Engineer: The target is Major paralogous domain-containing protein from unclassified Fibrobacter, possibly one domain of it: MHKFHIPFLLVACMATSAFWGCGSDSNDEDDSFVNVGGQLWSKENLNIPIEGSFCYDSLSTNCEKYGRLYTWTMAMNIDESYATTELGKIKLPHQGICPAGSHLPSLSEWQQLDDYLNKHPSEKELFLNQIGGFYRPNSGFSNENIELLMWTSTEYDYSDRPYADKYNFAWLVVHRKNLTTTQDNPVKQVGASVRCIKNK

The starting minibinder is: MKVLWRSLFKIPIDGKKRKFRLVIFELEDGTILNQIVEVDKDNNPIPGKQYDIFSKEMTVSEAIKFAKENFKD

The predicted pose of the binder on its target:
Amino acid sequence: MHKFHIPFLLVACMATSAFWGCGSDSNDEDDSFVNVGGQLWSKENLNIPIEGSFCYDSLSTNCEKYGRLYTWTMAMNIDESYATTELGKIKLPHQGICPAGSHLPSLSEWQQLDDYLNKHPSEKELFLNQIGGFYRPNSGFSNENIELLMWTSTEYDYSDRPYADKYNFAWLVVHRKNLTTTQDNPVKQVGASVRCIKNK
Amino acid sequence: MKVLWRSLFKIPIDGKKRKFRLVIFELEDGTILNQIVEVDKDNNPIPGKQYDIFSKEMTVSEAIKFAKENFKD
């Protein structure tokens, strides 16, 4: 048996295998998160398969290396029609695609992290371990090892946009080695990474 | 004409932190326009400080490099 999708071993584990009940109170969720600026941020990019989500260059090995790239509506776990229509006000925290007990960061939560990291620049390394680039509908994949793009739960305020495309955008944050983080609003169909914050 | 991407970024040029906006458009014939403009503190375009670049879609990292190289005094 070279594939264990029986969870004996990981939680071997998830359904309490017959071996599992041993004293391994492994804190995988604690090990998956790290305290940065008083909040618990996931150490790795999310890699939950969703139909239509992307591995960089369409290579499954890149999903193992960088996690998956998701559109905004996938990251938010909402209907695809919201790619071009208004979602509007949401209750925070918004779980989105993040595992139970965690949530997709708001733009405000990313901004608080950025303020903290400006004072503690060595801690940026926690976010530079999986710089997986992104996907654009017109251009395909770009910037493996150059840019880490991370979705927020925050829809773009479109009040100054032409009417036809005013609902097409959401906020993401872009990390680059040795450069200031930027906050961008691409179209919601861009494939980008997800990091999660553990709920209080 | 569709907007595909907006970014605001600040970078040091000539010892000053200067602010720029990238807007990427798809024109009706499928042509891509990457517009890079220097903006003031209120995000208003600074006259004469704009490049229109017809190429494939730039990334923000490419726009930052372009701004460093082309907006020098």

Analyst: Every complex here is modelled, so structures and binding outcomes are predictions rather than measurements.

Engineer: Is the candidate with methionine in place of binder Arg6 and arginine in place of Phe9 a stronger binder than the starting design?

Analyst: No, it is predicted to be far weaker, with no reliable pose. On the first strand, Arg6 makes a backbone hydrogen bond with target Asn185, while Phe9 grazes target Thr182. Neither replacement can be blamed alone.

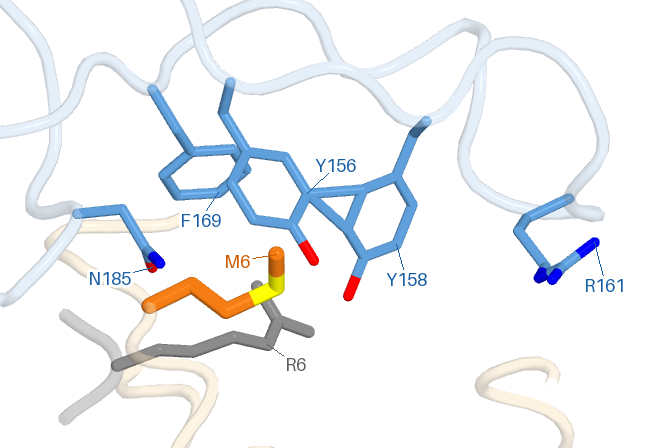
Methionine in place of Arg6 near Arg161 and Asn185, with the old side chain gray, the new orange and target residues blue. Each close-up shows one of several predicted models, with close polar atoms joined by dashes; the text counts only contacts that most of the models share.

Engineer: Describe how lysine in place of Arg6, with glutamine in place of Ser61, binds.

Analyst: Far more weakly, in prediction, and its placement is uncertain. Lysine keeps a positive charge that sits near target Arg161. Glutamine may be too long to reproduce helical Ser61's hydrogen bonds to target Glu147 and Arg176.

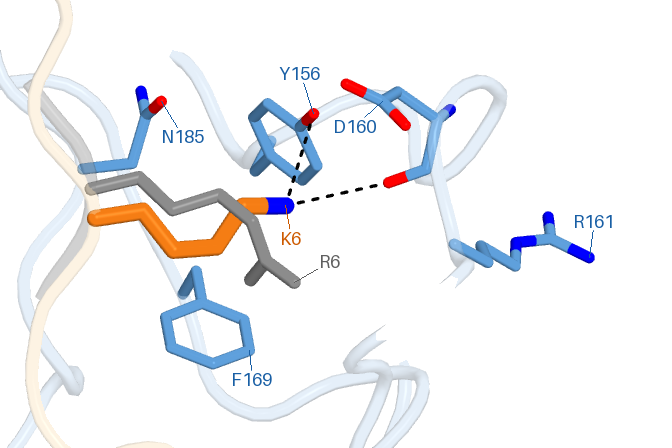
Lysine in place of Arg6, with target Asp160, Arg161 and Asn185.

Engineer: Verdict on threonine in place of Ser7 and arginine in place of Ile32?

Analyst: Highly detrimental as modelled, leaving no dependable pose. First-strand Ser7 rests against target Asp184 and hydrogen-bonds to it, so an added methyl might crowd it. Third-strand Ile32 has no lasting target contact, but arginine could disturb the fold.

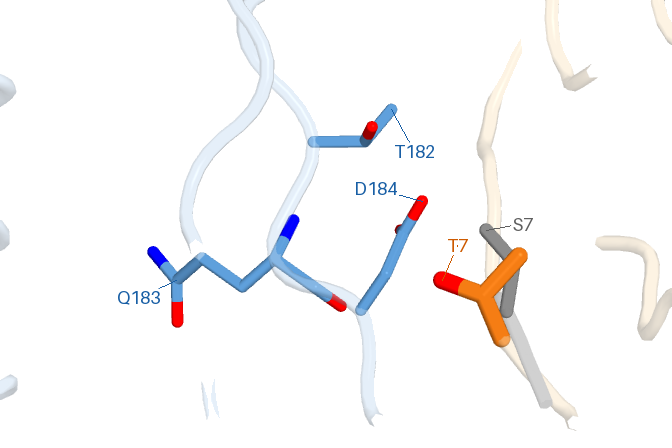
Threonine in place of Ser7, overlaid on the earlier pose beside target Thr182, Gln183 and Asp184.

Engineer: Would aspartate in place of Met58 hurt the binder's grip?

Analyst: Yes, predicted binding weakens sharply and the pose becomes doubtful. This loop residue hydrogen-bonds to target Arg136 through its backbone, which aspartate also has, so the contacts don't explain the loss.

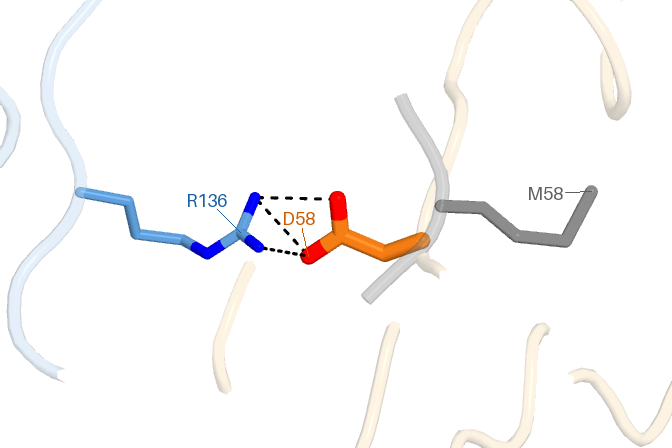
Aspartate in place of Met58, with target Arg136.

Engineer: Does tyrosine in place of Trp5 strengthen binding?

Analyst: No, computed binding gets much weaker, without a trustworthy pose. From the first strand, Trp5 nestles against target Phe134, Arg136, Leu149, Asp184, Pro186 and Val190, also hydrogen-bonding to Asp184. Tyrosine's smaller ring probably cannot cover that largely hydrophobic patch.

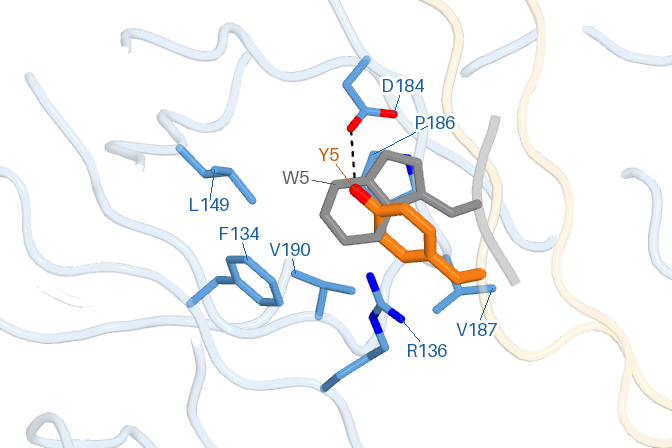
Tyrosine in place of Trp5, with target Phe134, Leu149, Asp184 and Pro186.

Engineer: Would you expect asparagine in place of Ser7, with threonine in place of Ile32, to help?

Analyst: No, I expect it to hinder engagement severely, and no convincing pose emerges. Asparagine may fit less well than serine against target Asp184, though losing the hydrophobic Ile32 could also matter.

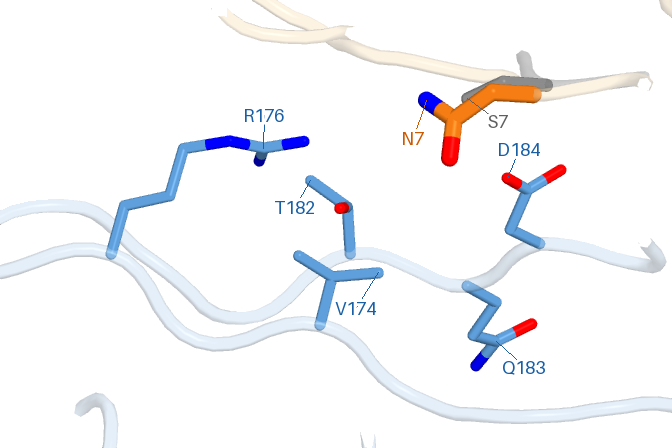
Asparagine in place of Ser7, with target Arg176, Thr182 and Asp184.

Engineer: Is the candidate with methionine in place of Leu4 stronger than the running best?

Analyst: No, it is predicted to be much weaker. Both residues make the same strand-pairing backbone hydrogen bond with target Val187, so the contacts leave this unexplained.

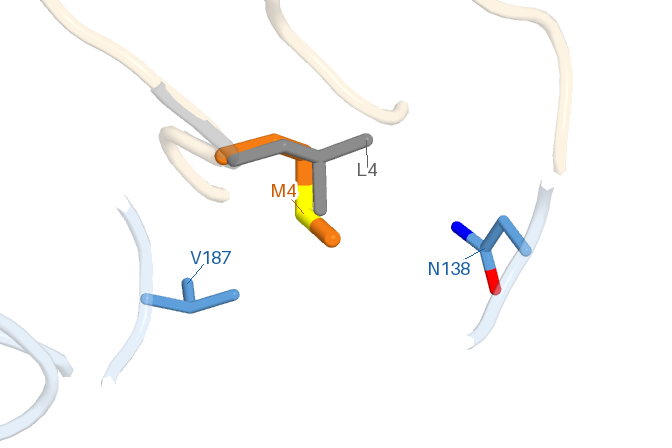
Methionine in place of Leu4, with target Asn138 and Val187.

Engineer: Describe how phenylalanine in place of Leu4, with arginine in place of Trp5, binds.

Analyst: Modelled binding is far weaker, with no settled pose. Phenylalanine adds bulk beside the backbone link to target Val187, and arginine puts charge where tryptophan covers hydrophobic surface. Either could be responsible.

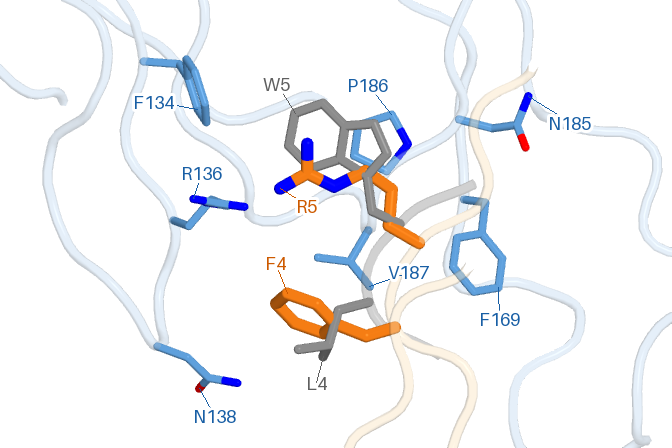
Phenylalanine in place of Leu4 and arginine in place of Trp5, overlaid on the earlier pose near target Phe134, Arg136 and Val187.

Engineer: Verdict on glutamine in place of Glu57?

Analyst: Strongly detrimental, by prediction. In the loop, Glu57 forms a salt bridge with target Arg136 and a hydrogen bond to target Ser139. Glutamine still touches and hydrogen-bonds to Arg136 but loses both those interactions, and binder Ile64 loses contact with target Arg176. The negative charge appears to matter.

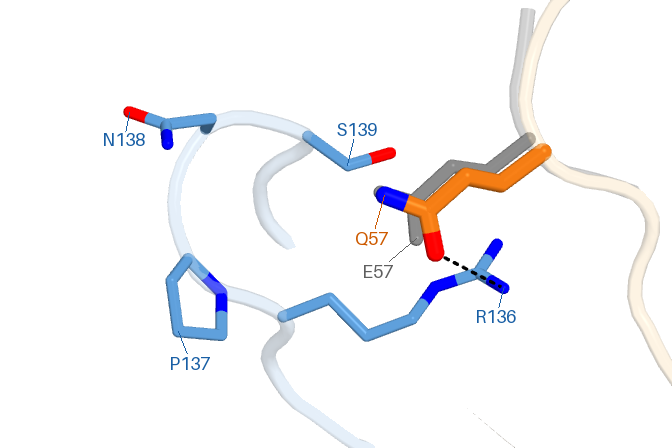
Glutamine in place of Glu57, with target Arg136 and Ser139.

Engineer: Would asparagine in place of Val3 hurt the grip?

Analyst: Yes, it should weaken greatly, and the modelled placement is unreliable. First-strand Val3 leans on target Phe169, and a polar amide is probably a poorer partner for that ring.

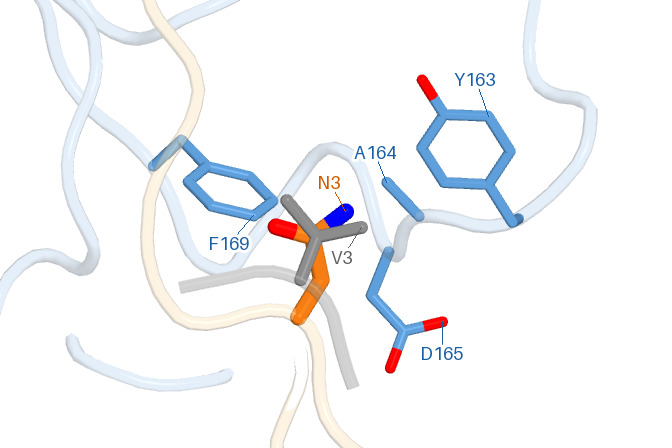
Asparagine in place of Val3, with target Tyr163, Asp165 and Phe169.

Engineer: Does arginine in place of Trp5, by itself, strengthen binding?

Analyst: No, predicted binding collapses, with no credible pose, so this replacement is damaging even with Leu4 intact. Like tyrosine, arginine lacks the broad double ring, and it may also be repelled by target Arg136.

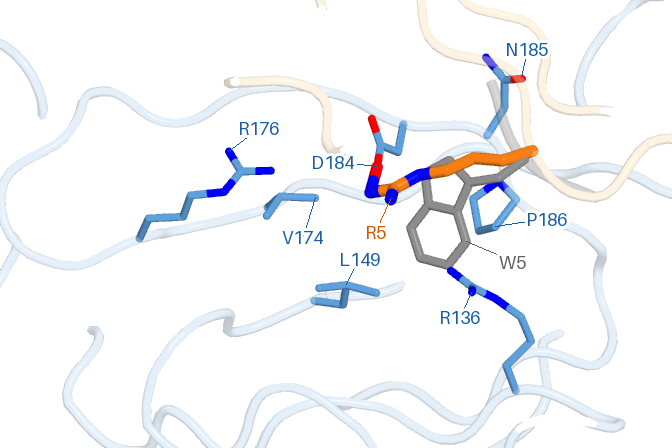
Arginine in place of Trp5, with target Arg136, Leu149 and Asp184.

Engineer: Would you expect methionine in place of Glu26 and alanine in place of Glu57 to help?

Analyst: No, they are predicted to hinder engagement badly, leaving the pose unresolved. Second-strand Glu26 only brushes target Asn138. Alanine cannot form the salt bridge to target Arg136, making it the likelier cause, though that is unproven.

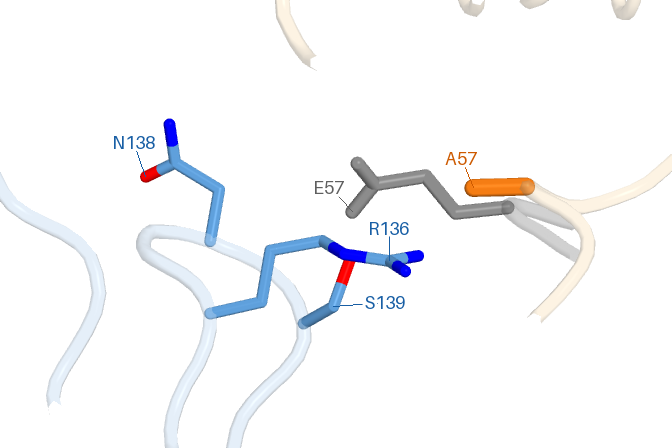
Alanine in place of Glu57, with target Arg136, Asn138 and Ser139.

Engineer: Is the candidate with glutamine in place of Ser7 a stronger binder?

Analyst: No, it is computed to be far weaker and cannot be placed reliably. Every larger residue tried here accompanies a loss, suggesting limited room beside target Asp184, although only glutamine is tested alone.

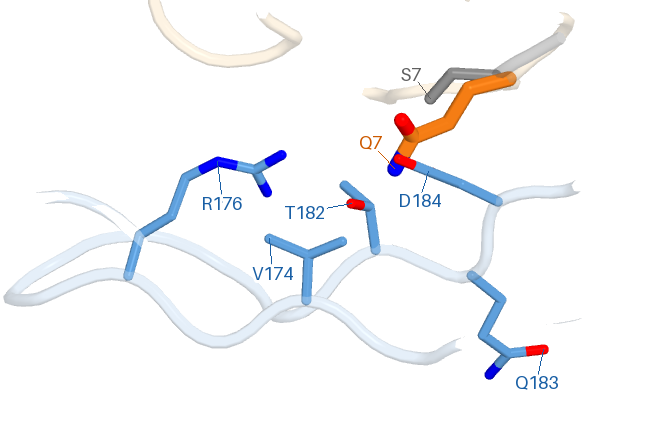
Glutamine in place of Ser7, overlaid on the earlier pose near target Arg176 and Asp184.

Engineer: Describe how isoleucine in place of Leu8, with threonine in place of Ser61, binds.

Analyst: It is predicted to bind more tightly and becomes the running best, carrying both replacements forward. Thr61 keeps serine's hydrogen bonds to target Glu147 and Arg176 and adds packing against target Ile146 and Glu147, plausibly through its methyl. First-strand Ile8 grazes target Gln183 as well as Thr182, which leucine already brushes. The credit cannot be divided.

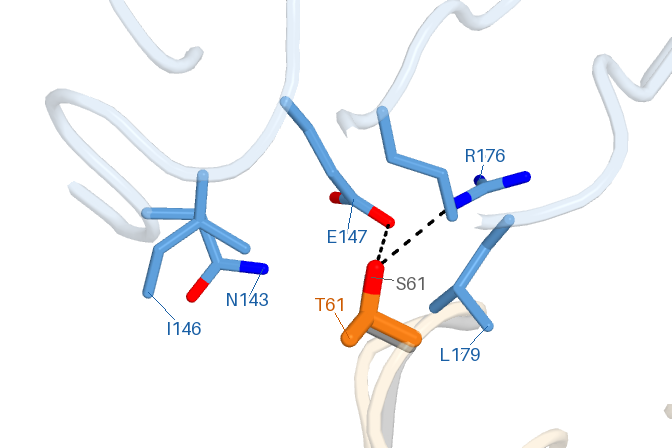
Threonine in place of Ser61, with target Ile146, Glu147 and Arg176.

Engineer: Verdict on tyrosine in place of Glu57?

Analyst: Very detrimental in prediction against the new running best, with no clear pose. An aromatic ring can stack on arginine, but apparently cannot substitute for the charge pairing with target Arg136.

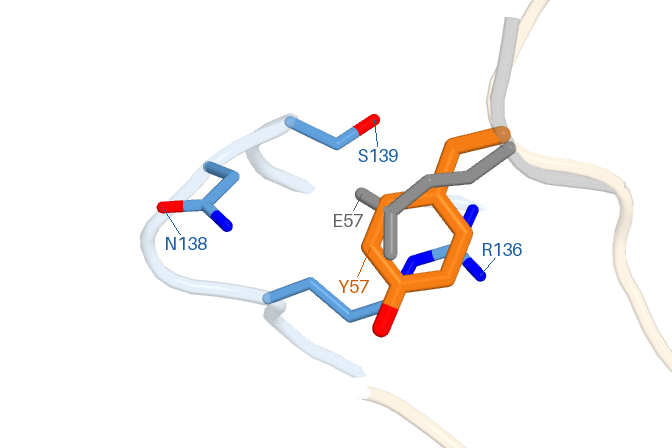
Tyrosine in place of Glu57, with target Arg136 and Ser139.

Engineer: Would isoleucine in place of Arg6 hurt the grip?

Analyst: No, it improves the predicted grip and joins the running best. The backbone bond to target Asn185 stays, while the like-charge encounter with target Arg161 goes, as does this position's contact with target Phe169. Binder Val3 and Val23 gain packing on target Tyr163, though Trp5 loses its hydrogen bond to target Asp184. Relieved repulsion and isoleucine's preference for strands may both help. Methionine also removes the charge, but its companion replacement at Phe9 clouds that comparison.

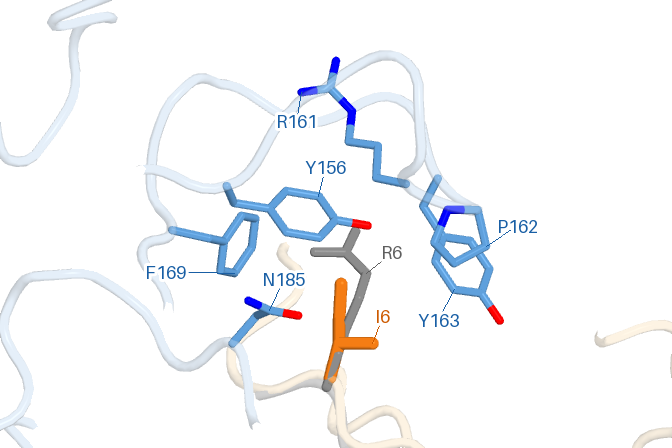
Isoleucine in place of Arg6, with target Arg161, Tyr163 and Asn185.

Engineer: Does glutamine in place of Glu57, with isoleucine in place of Thr59, strengthen binding?

Analyst: No, modelled binding gets far weaker and the pose is uncertain. Loop residue Thr59 touches target Phe134 and Asn143, hydrogen-bonding to the latter, and isoleucine lacks its hydroxyl. Glutamine alone is already damaging, so isoleucine's share is unknown.

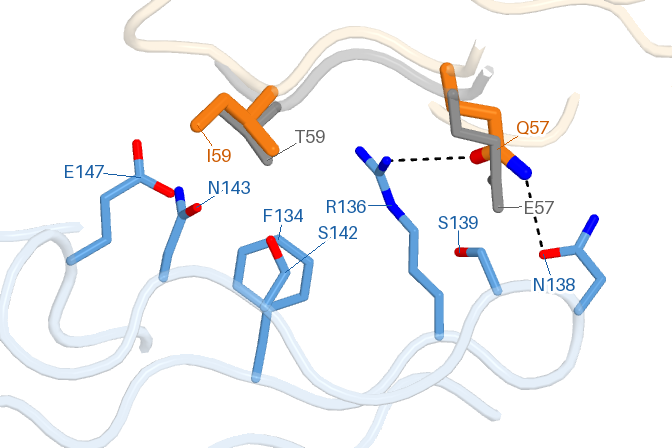
Glutamine in place of Glu57 and isoleucine in place of Thr59, with target Phe134, Arg136 and Asn143.

Engineer: Which design is best overall?

Analyst: The one with Ile6, Ile8 and Thr61, which has a confidently modelled interface and is predicted to bind far better than the start: MKVLWISIFKIPIDGKKRKFRLVIFELEDGTILNQIVEVDKDNNPIPGKQYDIFSKEMTVTEAIKFAKENFKD

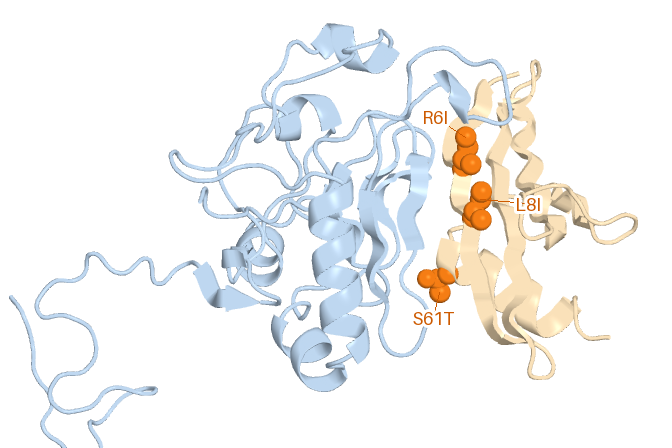
The final complex, with the target pale blue, the binder pale orange and the changed side chains as orange spheres.

Engineer: What does this target want from a binder?

Analyst: The predictions favor a strand whose backbone pairs with target Val187 and Asn185, through binder Leu4 and an uncharged, branched Ile6. Along it, they favor tryptophan at position 5 on the patch around target Phe134, Leu149 and Pro186, and a small serine at 7 against target Asp184. Hydrophobic Val3, Val23 and Phe25 meet target Tyr163, with Val3 also on Phe169.

In the binder's loop, they favor glutamate at 57 for target Arg136 and retaining Met58, while Thr59 supplies a hydroxyl for target Asn143. On the helix, a compact hydroxyl residue at 61 bridges target Glu147 and Arg176, with binder Val60 and Ile64 resting on that arginine.

They argue against neutralizing Glu57, replacing Trp5, enlarging Ser7, making Val3 polar or keeping positive charge near target Arg161. Even a mild change at Leu4 is predicted to be costly.